A minibinder on a bacterial methyltransferase domain: which mutations help?

The target is a methyltransferase type 11 domain-containing protein from Bacteria; domains of this family typically transfer methyl groups taken from S-adenosylmethionine. All structures and effects described here are computed, not measured.

Target sequence: MNNYVCSEYHGPQYRSGETVNGVLHEDLMNLSFDDASIDIVLSSDVLEHVPRPYDAHRQIWRVLKPGGRHIFTVPFHLTEFLDETRAVHDENGELRLMKEPKYHGDPLRPEGALVYTIFSLQMLVEMSKIGFRTNMYHLYKPWYGILGSNAIVFEAIKV

The binder is a 68-residue minibinder, and each mutant below is compared with the running best at that point. Starting design: DDVFLKVSADEETVTITLTAGEDTRGTLTLTVEELASSSFPDRLFAFVRAFAESAGVEIDLAFLRDPQ

Co-folded model of the target and the binder:
């Protein structure tokens, strides 16, 4: 596989770029790839599980070539401006729950993956400040397709 | 006619575009100050409602409130 790299997050004890049971480990907040080395990054419902999601967006921007793209999906509130922060880590690295914990399924963890953030329109503005031109698209085409929450896809282009 | 929703942004504004078929288009552009205002949700709903009336389509506004 010369043009495709697949990775997982295996836990905080590993460093990005290590191989765990034959699978590359990457923490989106600290990617192992060189600056401007990747044409396209794909992620599906990953960024809501990252404690500092804008650090992850900056890392993705860093590793993308100019004109490169991040195509992704995340939980998203169209009717809100500010992101909904559900959990953070404090200055000592301790988890603080801002809201009732919410988990998504995770094949690597029996309890699932904690949701840290539900994104809103603020994300698009912050991504522009990072250096992306980002479009959100609704993929459904029935007469009500613009309102289906599971049909939202983002395309972020490094400018 | 198919209805498409596109959202784009720069550092200061967000632009929301609705299209129906090839000839009906509505655009709402809001600054970050307007987006942070308590009136933002009402402005979004009014925009969608006016677009739906103009385009002769029905749009279920309940989905605008749901995350993903």
């Amino acid at each position: 596989m010369n043009n495709y790299v697949c990775s997982e997050y295996h836990g905080p004890q590993y460093r990005s770029g290590e191989t765990v049971n034959g699978v590359l480990h990457e923490d989106l907040m600290n990617l192992s790839f060189d600056d401007a080395s990747i044409d396209i990054v794909l992620s599906s419902d990953v960024l809501e599980h990252v404690p500092r999601p804008y650090d992850a967006h900056r890392q993705i921007w860093r590793v993308l070539k100019p004109g490169g793209r991040h195509i992704f999906t995340v939980p998203f509130h169209l009717t809100e401006f500010l992101d909904e922060t559900r959990a953070v880590h404090d200055e000592n690295g301790e988890l603080r729950l801002m809201k009732e914990p919410k988990y998504h399924g995770d094949p690597l963890r029996p309890e699932g993956a904690l949701v840290y953030t539900i994104f809103s329109l603020q994300m698009l503005v912050e991504m522009s400040k990072i250096g992306f031109r980002t479009n959100m698209y609704h993929l459904y085409k029935p007469w009500y397709g613009i309102l289906g929450s599971n049909a939202i896809v983002f395309e972020a282009i490094k400018v | 006619d198919d209805v498409f929703l596109k959202v784009s942004a720069d550092e200061e504004t967000v632009t929301i575009t609705l299209t129906a078929g090839e000839d009906t288009r509505g655009t709402l552009t809001l600054t970050v100050e307007e987006l942070a205002s308590s009136s933002f949700p009402d402005r979004l709903f009014a925009f969608v409602r006016a677009f739906a009336e103009s385009a002769g389509v029905e749009i279920d506004l309940a989905f605008l409130r749901d995350p993903q």

How does the starting design sit? In the model, its first strand lies along a target strand, with backbone hydrogen bonds from L5 to the target's H138 and from V7 to M136. A9 and E11 continue towards the target's S128 and K129. On the helices, V32, L35 and A36 meet F81 of the target, while F40 and L44 cover the neighbourhood of its L78, T79 and L121. The backbone of L64 hydrogen-bonds to T79, and Q68 rests against P75.

Does the triple mutant L5M, L44R, L64P compromise binding relative to the running best, here the starting design?

Prediction: Yes, by a large margin, so the starting design stays. L5 (strand 1) covers the target's M136 and H138, L44 (helix 2) covers L78 and T79, and L64 (helix 3) holds T79 through its backbone. The mutant settles into no reliable pose, so there are no new contacts to compare. R44 placing a charge beside greasy L78 may contribute, but the three mutations cannot be separated.

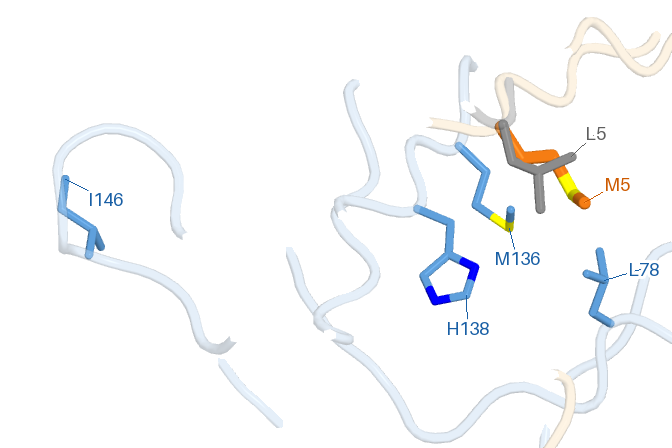
Close-up of L5M, with the old side chain gray, the new one orange and the target's L78, M136, H138 and I146 blue. Each close-up shows one of several predicted models, with close polar atoms joined by dashes; the text goes by what most predictions agree on, which may be fewer bonds.

Consider F40K, D60E and L64I together. Do they raise, lower, or preserve binding to the target?

Prediction: They lower it, again by a large margin, and nothing is carried forward. F40 (helix 2) lies against the target's T79, E80 and L121; D60, in a loop, has no lasting contact; L64 (helix 3) offers its backbone hydrogen bond to T79. The mutant's placement is too uncertain to read. Replacing an aromatic ring with a charged chain beside L121 is a plausible cost, though not an isolated one.

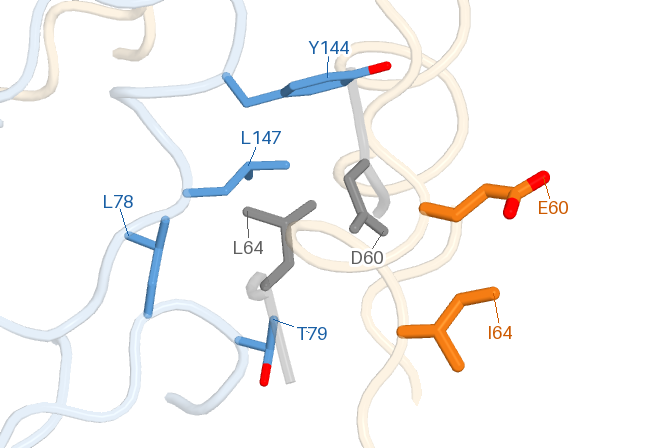
Close-up of L64I and D60E, the variant laid onto the earlier design's pose, with the target's L78, T79, Y144 and L147.

Would you expect D1R with F63W to loosen this binder's hold on the target?

Prediction: No, it tightens it, and this mutant becomes the running best. F63 (helix 3) has no steady partner, whereas W63 covers the target's H138, L139 and Y140 and hydrogen-bonds to H138. R1, in the opening loop, only grazes P142 and W143. L5 shifts from M136 to L78, and L44 lets go of L78. Tryptophan's large ring, which can also hydrogen-bond, probably suits this mixed surface, but D1R came along with it.

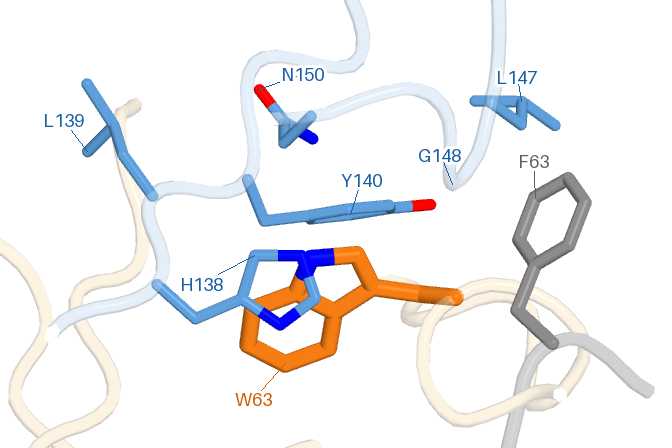
Close-up of F63W with the target's H138, L139, Y140, L147, G148 and N150.

How is the thermodynamic favourability of binding affected by V3I, V32Q and P41N?

Prediction: It goes down, so the mutant is dropped. I3 (strand 1) keeps V3's contact and backbone pairing with the target's Y140. Q32 (helix 1) still lies on F81 and V125, as V32 did. N41 (helix 2) gains a side-chain hydrogen bond to the backbone of T79, where P41 made only glancing contact. Polar Q32 may be less at home against F81 and V125, but the contact lists alone do not settle it.

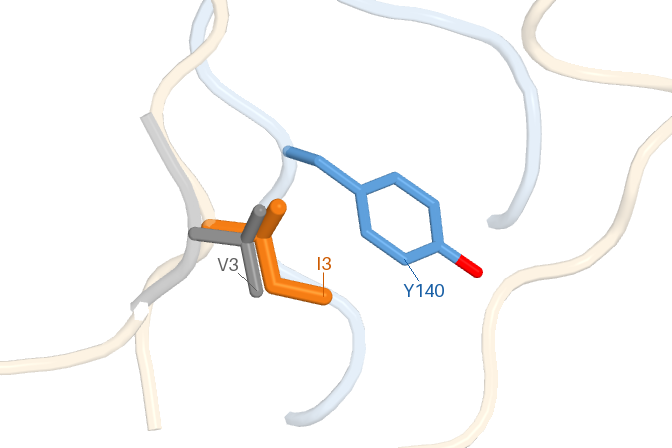
Close-up of V3I with the target's Y140.

Does E58I plus L64Y weaken the interaction between the binder and the target?

Prediction: Yes, it weakens the interaction, and the running best is unchanged. Residue 58, in a loop, just brushes the target's Y140 before and after. Y64 (helix 3) turns a light touch on L78 and T79 into firm contact with L78 and H138, including a hydrogen bond to H138. Meanwhile W63 loses its own bond to H138, and L5 moves from L78 back to M136. The new bond may simply replace the old one rather than add to it.

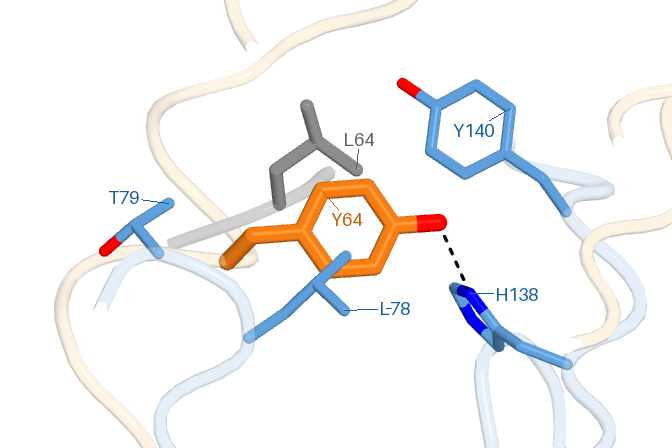
Close-up of L64Y with the target's L78, T79, H138 and Y140.

Does the combination F4L, A9M, E58R compromise binding relative to the running best?

Prediction: No, it roughly matches it, and the running best stays in place. On strand 1, L4 keeps F4's contact with the target's Y137 and adds L139. M9 covers S128 as well as L124 and V125, and trades A9's backbone bond to S128 for a backbone pairing with T134. R58, in a loop, only skims Y140, as E58 did. S8, D10 and E11 gain contacts with N135, R133 and S128, but V7 leaves L124 and L5 leaves L78. Gains and losses may roughly cancel.

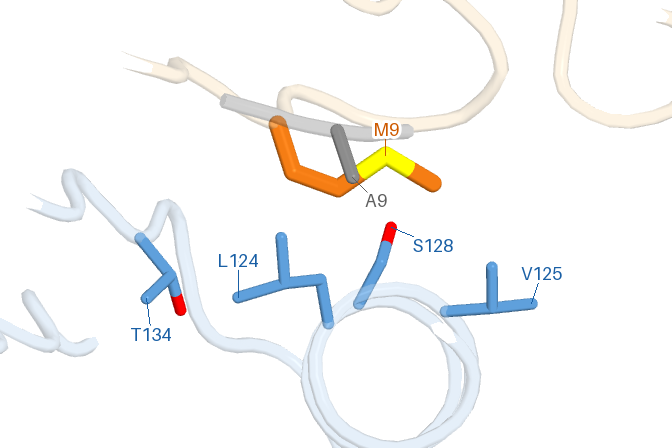
Close-up of A9M with the target's L124, V125, S128 and T134.

Consider S8Y, E11Q and W63M. Do they raise, lower, or preserve binding to the target?

Prediction: They lower it, and the drop is large, so none is kept. M63 (helix 3) gives up W63's hydrogen bond to the target's H138 and its contact with H138 and L139, keeping Y140 and adding S149. Y8 (strand 1) leaves T134 and N135 for R133. Q11, in a loop, stays on S128 and K129 and gains a backbone bond to S128, while A9 loses its own. Losing the aromatic, hydrogen-bonding side chain at 63 is a likely contributor, though not a proven one.

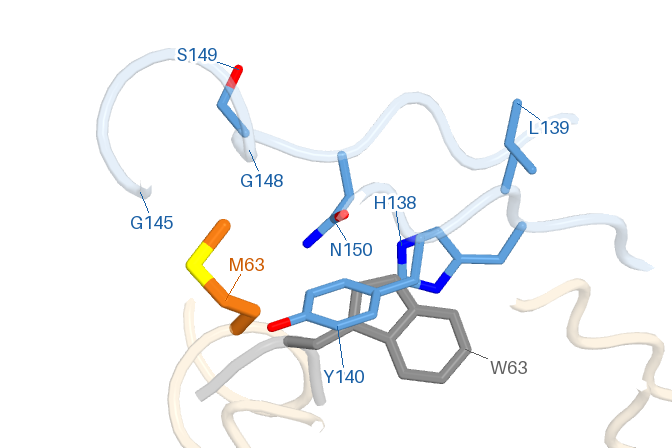
Close-up of W63M with the target's H138, L139, Y140, G145, G148, S149 and N150.

Would you expect A9M, I59L and D66E to loosen this binder's hold on the target?

Prediction: Yes, it loosens considerably, and the running best holds. M9 (strand 1) makes the same contacts as in the earlier mutant that carried it, including the backbone pairing with the target's T134. L59, in a loop, still rests on Y140 like I59, and E66, near the chain's end, only grazes F76. V7 loses L124, and E11 loses its contacts with the side chains of S128 and K129. The contacts do not account for so large a drop, and A9M did no such harm in its other company.

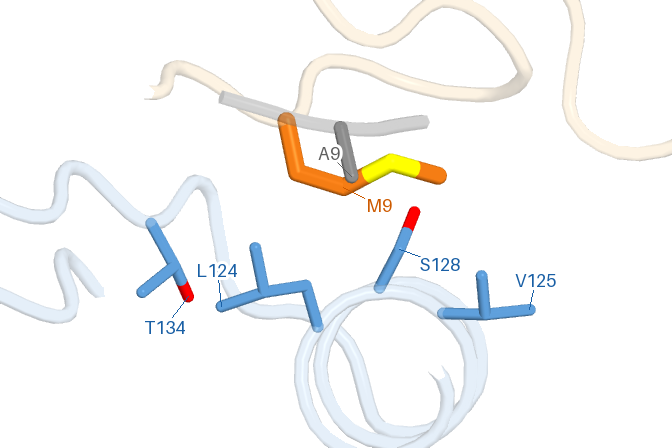
Close-up of A9M, here alongside I59L and D66E, with the target's L124, V125, S128 and T134.

How is the thermodynamic favourability of binding affected by E11L, L44Y and Q68A?

Prediction: It goes down sharply, and the mutant is set aside. L11, in a loop, touches the same target residues as E11, namely S128 and K129, and Y44 (helix 2) stays on T79 as L44 did. A68, at the tail, gains a backbone hydrogen bond to K102, and L5 regains M136. Almost nothing is lost on paper, but leucine cannot offer K129 the opposite charge that glutamate does, which may matter here.

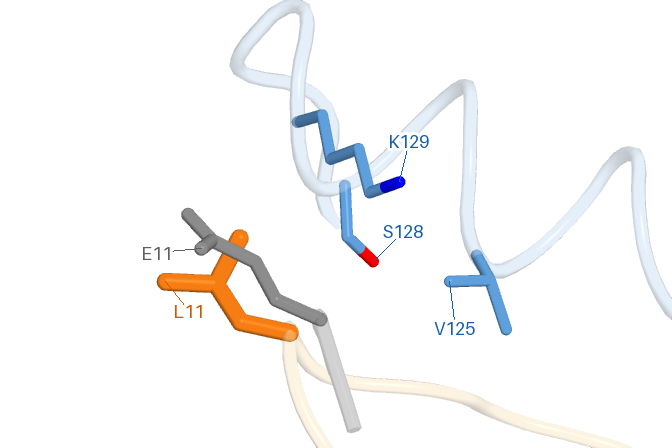
Close-up of E11L with the target's V125, S128 and K129.

Does K6N with P67W weaken the interaction between the binder and the target?

Prediction: No, the interaction is essentially unaffected, so the running best remains. N6 (strand 1) gives up K6's contact with the target's Y137 but hydrogen-bonds to N135 and, through its side chain, to the backbone of M136. W67, in the tail, spreads from P67's single partner, H77, to F76, L78, M136, H138 and I152. The contacts do not explain why so much added surface brings no predicted gain.

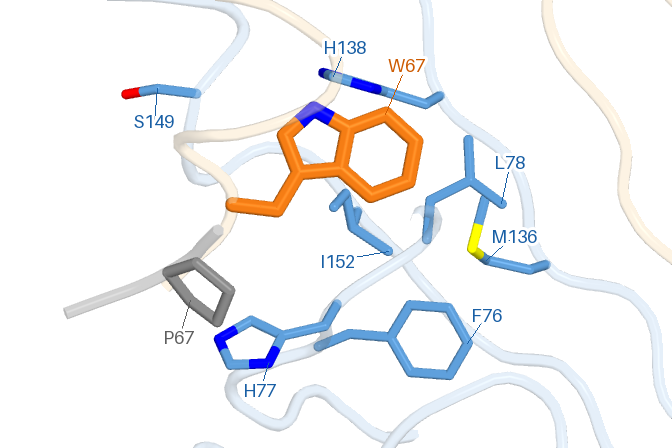
Close-up of P67W with the target's F76, H77, L78, M136, H138, S149 and I152.

Does the trio F4L, A36K, P41E compromise binding relative to the running best?

Prediction: No, it's an improvement, and all three mutations are carried forward beside R1 and W63. L4 (strand 1) touches the target's L139 as well as Y137. K36 (helix 1) stays against F81, where A36 was, and E41 (helix 2) turns P41's passing touch on T79 into firm contact. A9 loses its backbone bond to S128. The longer chains at 36 and 41 may help cover the target, but the gain belongs to the set: F4L brought no improvement in its earlier company.

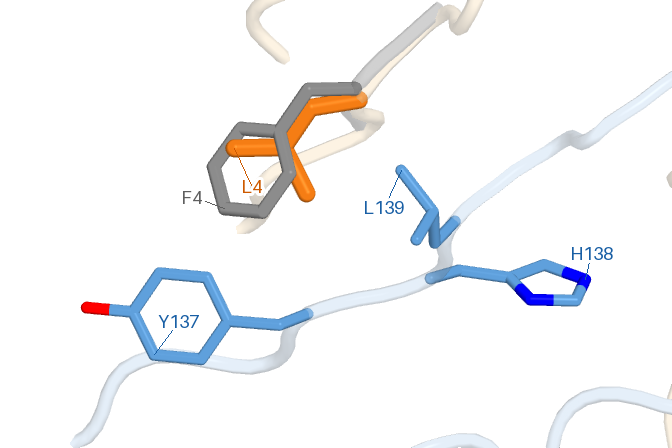
Close-up of F4L with the target's Y137, H138 and L139.

Consider D66Q and Q68N. Do they raise, lower, or preserve binding to the target?

Prediction: They roughly preserve it, and the running best does not change. Both positions lie in the tail, where D66 and Q68 each lightly touch the target's G148. Q66 instead grazes F76 and N150, and N68 grazes P75 and K102. With only fleeting contacts on either side of the change, there is probably little to win or lose.

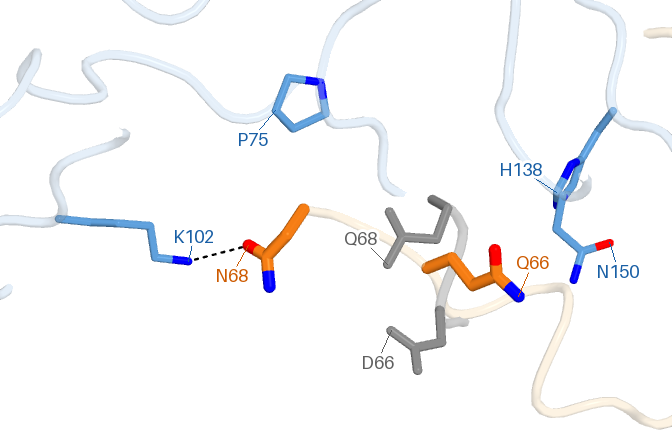
Close-up of Q68N and D66Q, the old binder laid onto the new pose, with the target's P75, K102, H138 and N150.

Would you expect D2P, E58K and P67V to loosen this binder's hold on the target?

Prediction: No, the hold is about the same, and the running best is kept. D2, in the opening loop, forms a salt bridge with the target's K141; P2 cannot, but still rests on K141 and adds W143. K58 brushes Y140 just as E58 does. V67, in the tail, reaches P75 and H77, where P67 has no steady partner. The added nonpolar contact may make up for the lost charge pair.

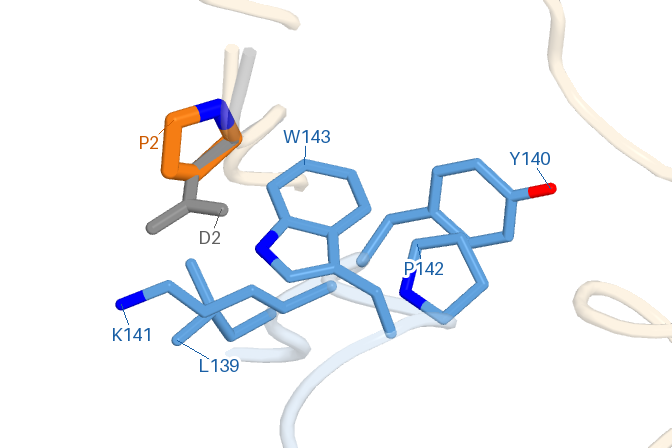
Close-up of D2P with the target's L139, Y140, K141, P142 and W143.

How is the thermodynamic favourability of binding affected by L4K, L35F and D60N?

Prediction: It goes down, so the mutant is not adopted. K4 (strand 1) still lies on the target's Y137 and L139. F35 (helix 1) extends from F81 to E80 and L121, and N60, in a loop, keeps D60's backbone bond to Y140. L5 and V14 gain M136 and L121, and W63 gains a bond to the backbone of L139, but A9 and V32 leave V125 and E11 leaves S128. A charged lysine beside L139 is one possible cost.

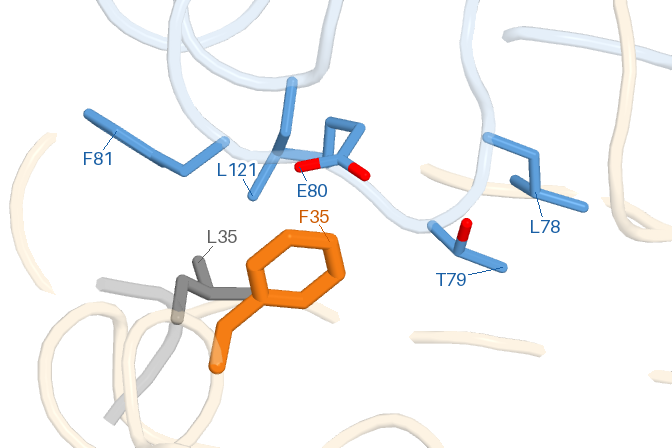
Close-up of L35F with the target's L78, T79, E80, F81 and L121.

Does L35A with P67V weaken the interaction between the binder and the target?

Prediction: No, the interaction is essentially unaffected, and the running best stands. A35 (helix 1) only grazes the target's F81 and L121, where L35 sits squarely on F81. V67 again finds P75 and H77 in place of no steady contact, and L44 gains L78. A9 and V32 lose V125 and E11 loses S128, just as in the previous mutant, so those losses alone need not be costly. Contact gained at L78 may balance contact lost at F81.

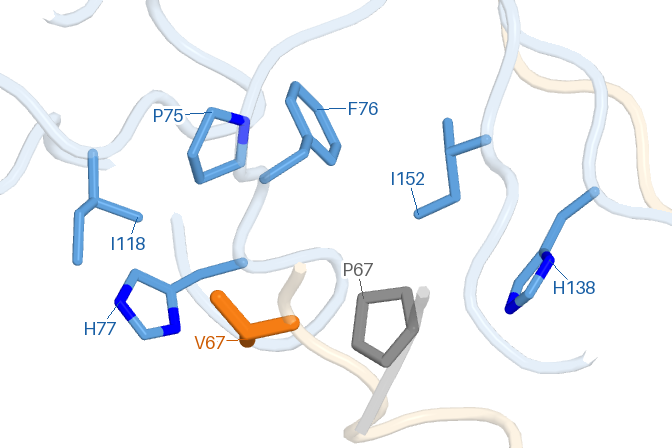
Close-up of P67V with the target's P75, F76, H77, I118, H138 and I152.

Does L35A, now paired with E58K, compromise binding relative to the running best?

Prediction: No, it matches it closely, and the running best carries on. A35 (helix 1) again has only a light touch on the target's F81 and L121. K58, in a loop, skims Y140 as E58 does. L44 gains L78 and D60 gains contact with Y140, while A9, E11 and V32 show the same losses as before. The shorter side chain at 35 seems to be tolerated, perhaps because neighbouring residues still cover the nonpolar patch.

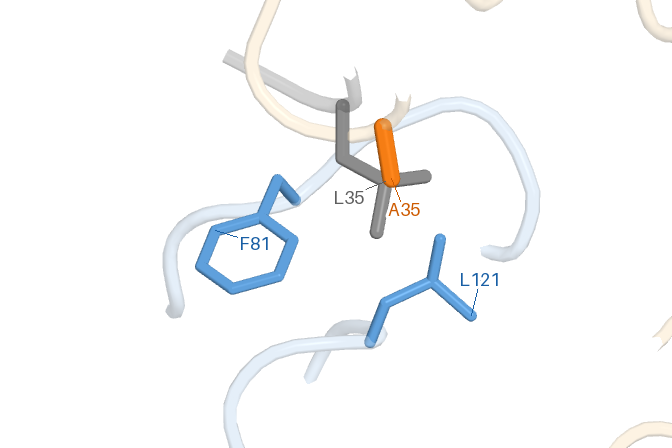
Close-up of L35A with the target's F81 and L121.

Consider D2G, K6R and Q68N. Do they raise, lower, or preserve binding to the target?

Prediction: They preserve it, near enough, and the running best is not replaced. G2, in the opening loop, loses D2's salt bridge with the target's K141 and just grazes Y140 and K141. R6 (strand 1) keeps K6's contacts with N135 and Y137 and adds a hydrogen bond to N135. N68, in the tail, moves from G148 to light touches on V74, P75 and N150. The new bond at N135 may offset the lost charge pair.

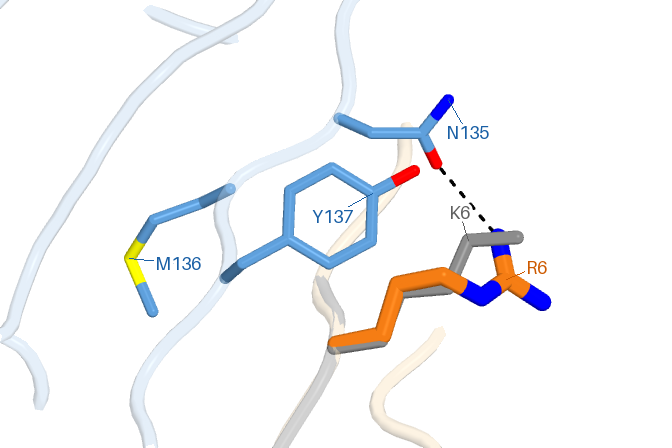
Close-up of K6R with the target's N135, M136 and Y137.

Which design comes out on top? It is the starting design with D1R, F63W, F4L, A36K and P41E, and it is predicted to bind far better than the start. Final design: RDVLLKVSADEETVTITLTAGEDTRGTLTLTVEELKSSSFEDRLFAFVRAFAESAGVEIDLAWLRDPQ

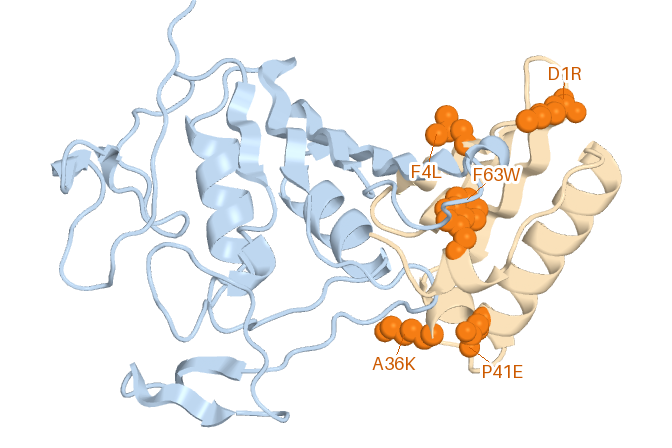
The whole final complex, target pale blue and binder pale orange, with the side chains that differ from the start as orange spheres.

So what does this target want from a binder? The predictions favor a first strand that pairs with the target strand through the backbones of V3, L5 and V7, opposite Y140, H138 and M136. Position 4 favors a nonpolar side chain over Y137 and L139; leucine does well there, while lysine appears only in a weaker mutant. Position 6 accepts lysine, asparagine or arginine near N135.

Position 63 favors tryptophan, which can both cover H138, L139 and Y140 and hydrogen-bond. Methionine there belongs to a much weaker mutant. Near F81, T79 and L121, the predictions favor keeping V32, F40 and L44, since polar, charged or tyrosine replacements at these sites appear only in losing combinations. K36 and E41 arrive with a gain they share with L4. Position 35 tolerates alanine. L64 is best left alone, as proline, isoleucine and tyrosine all came with losses.

At position 11, an acidic residue facing K129 looks worth keeping, because both glutamine and leucine came with large losses, though never alone. The D2 salt bridge with K141 seems dispensable, and the tail from 66 to 68 is fairly forgiving, although D66E and Q68A each sat in a much weaker mutant. What to avoid, then, is charge or polarity against the nonpolar patches and the loss of the aromatic ring at 63. Since every mutant combined several mutations, these remain leanings, not isolated effects.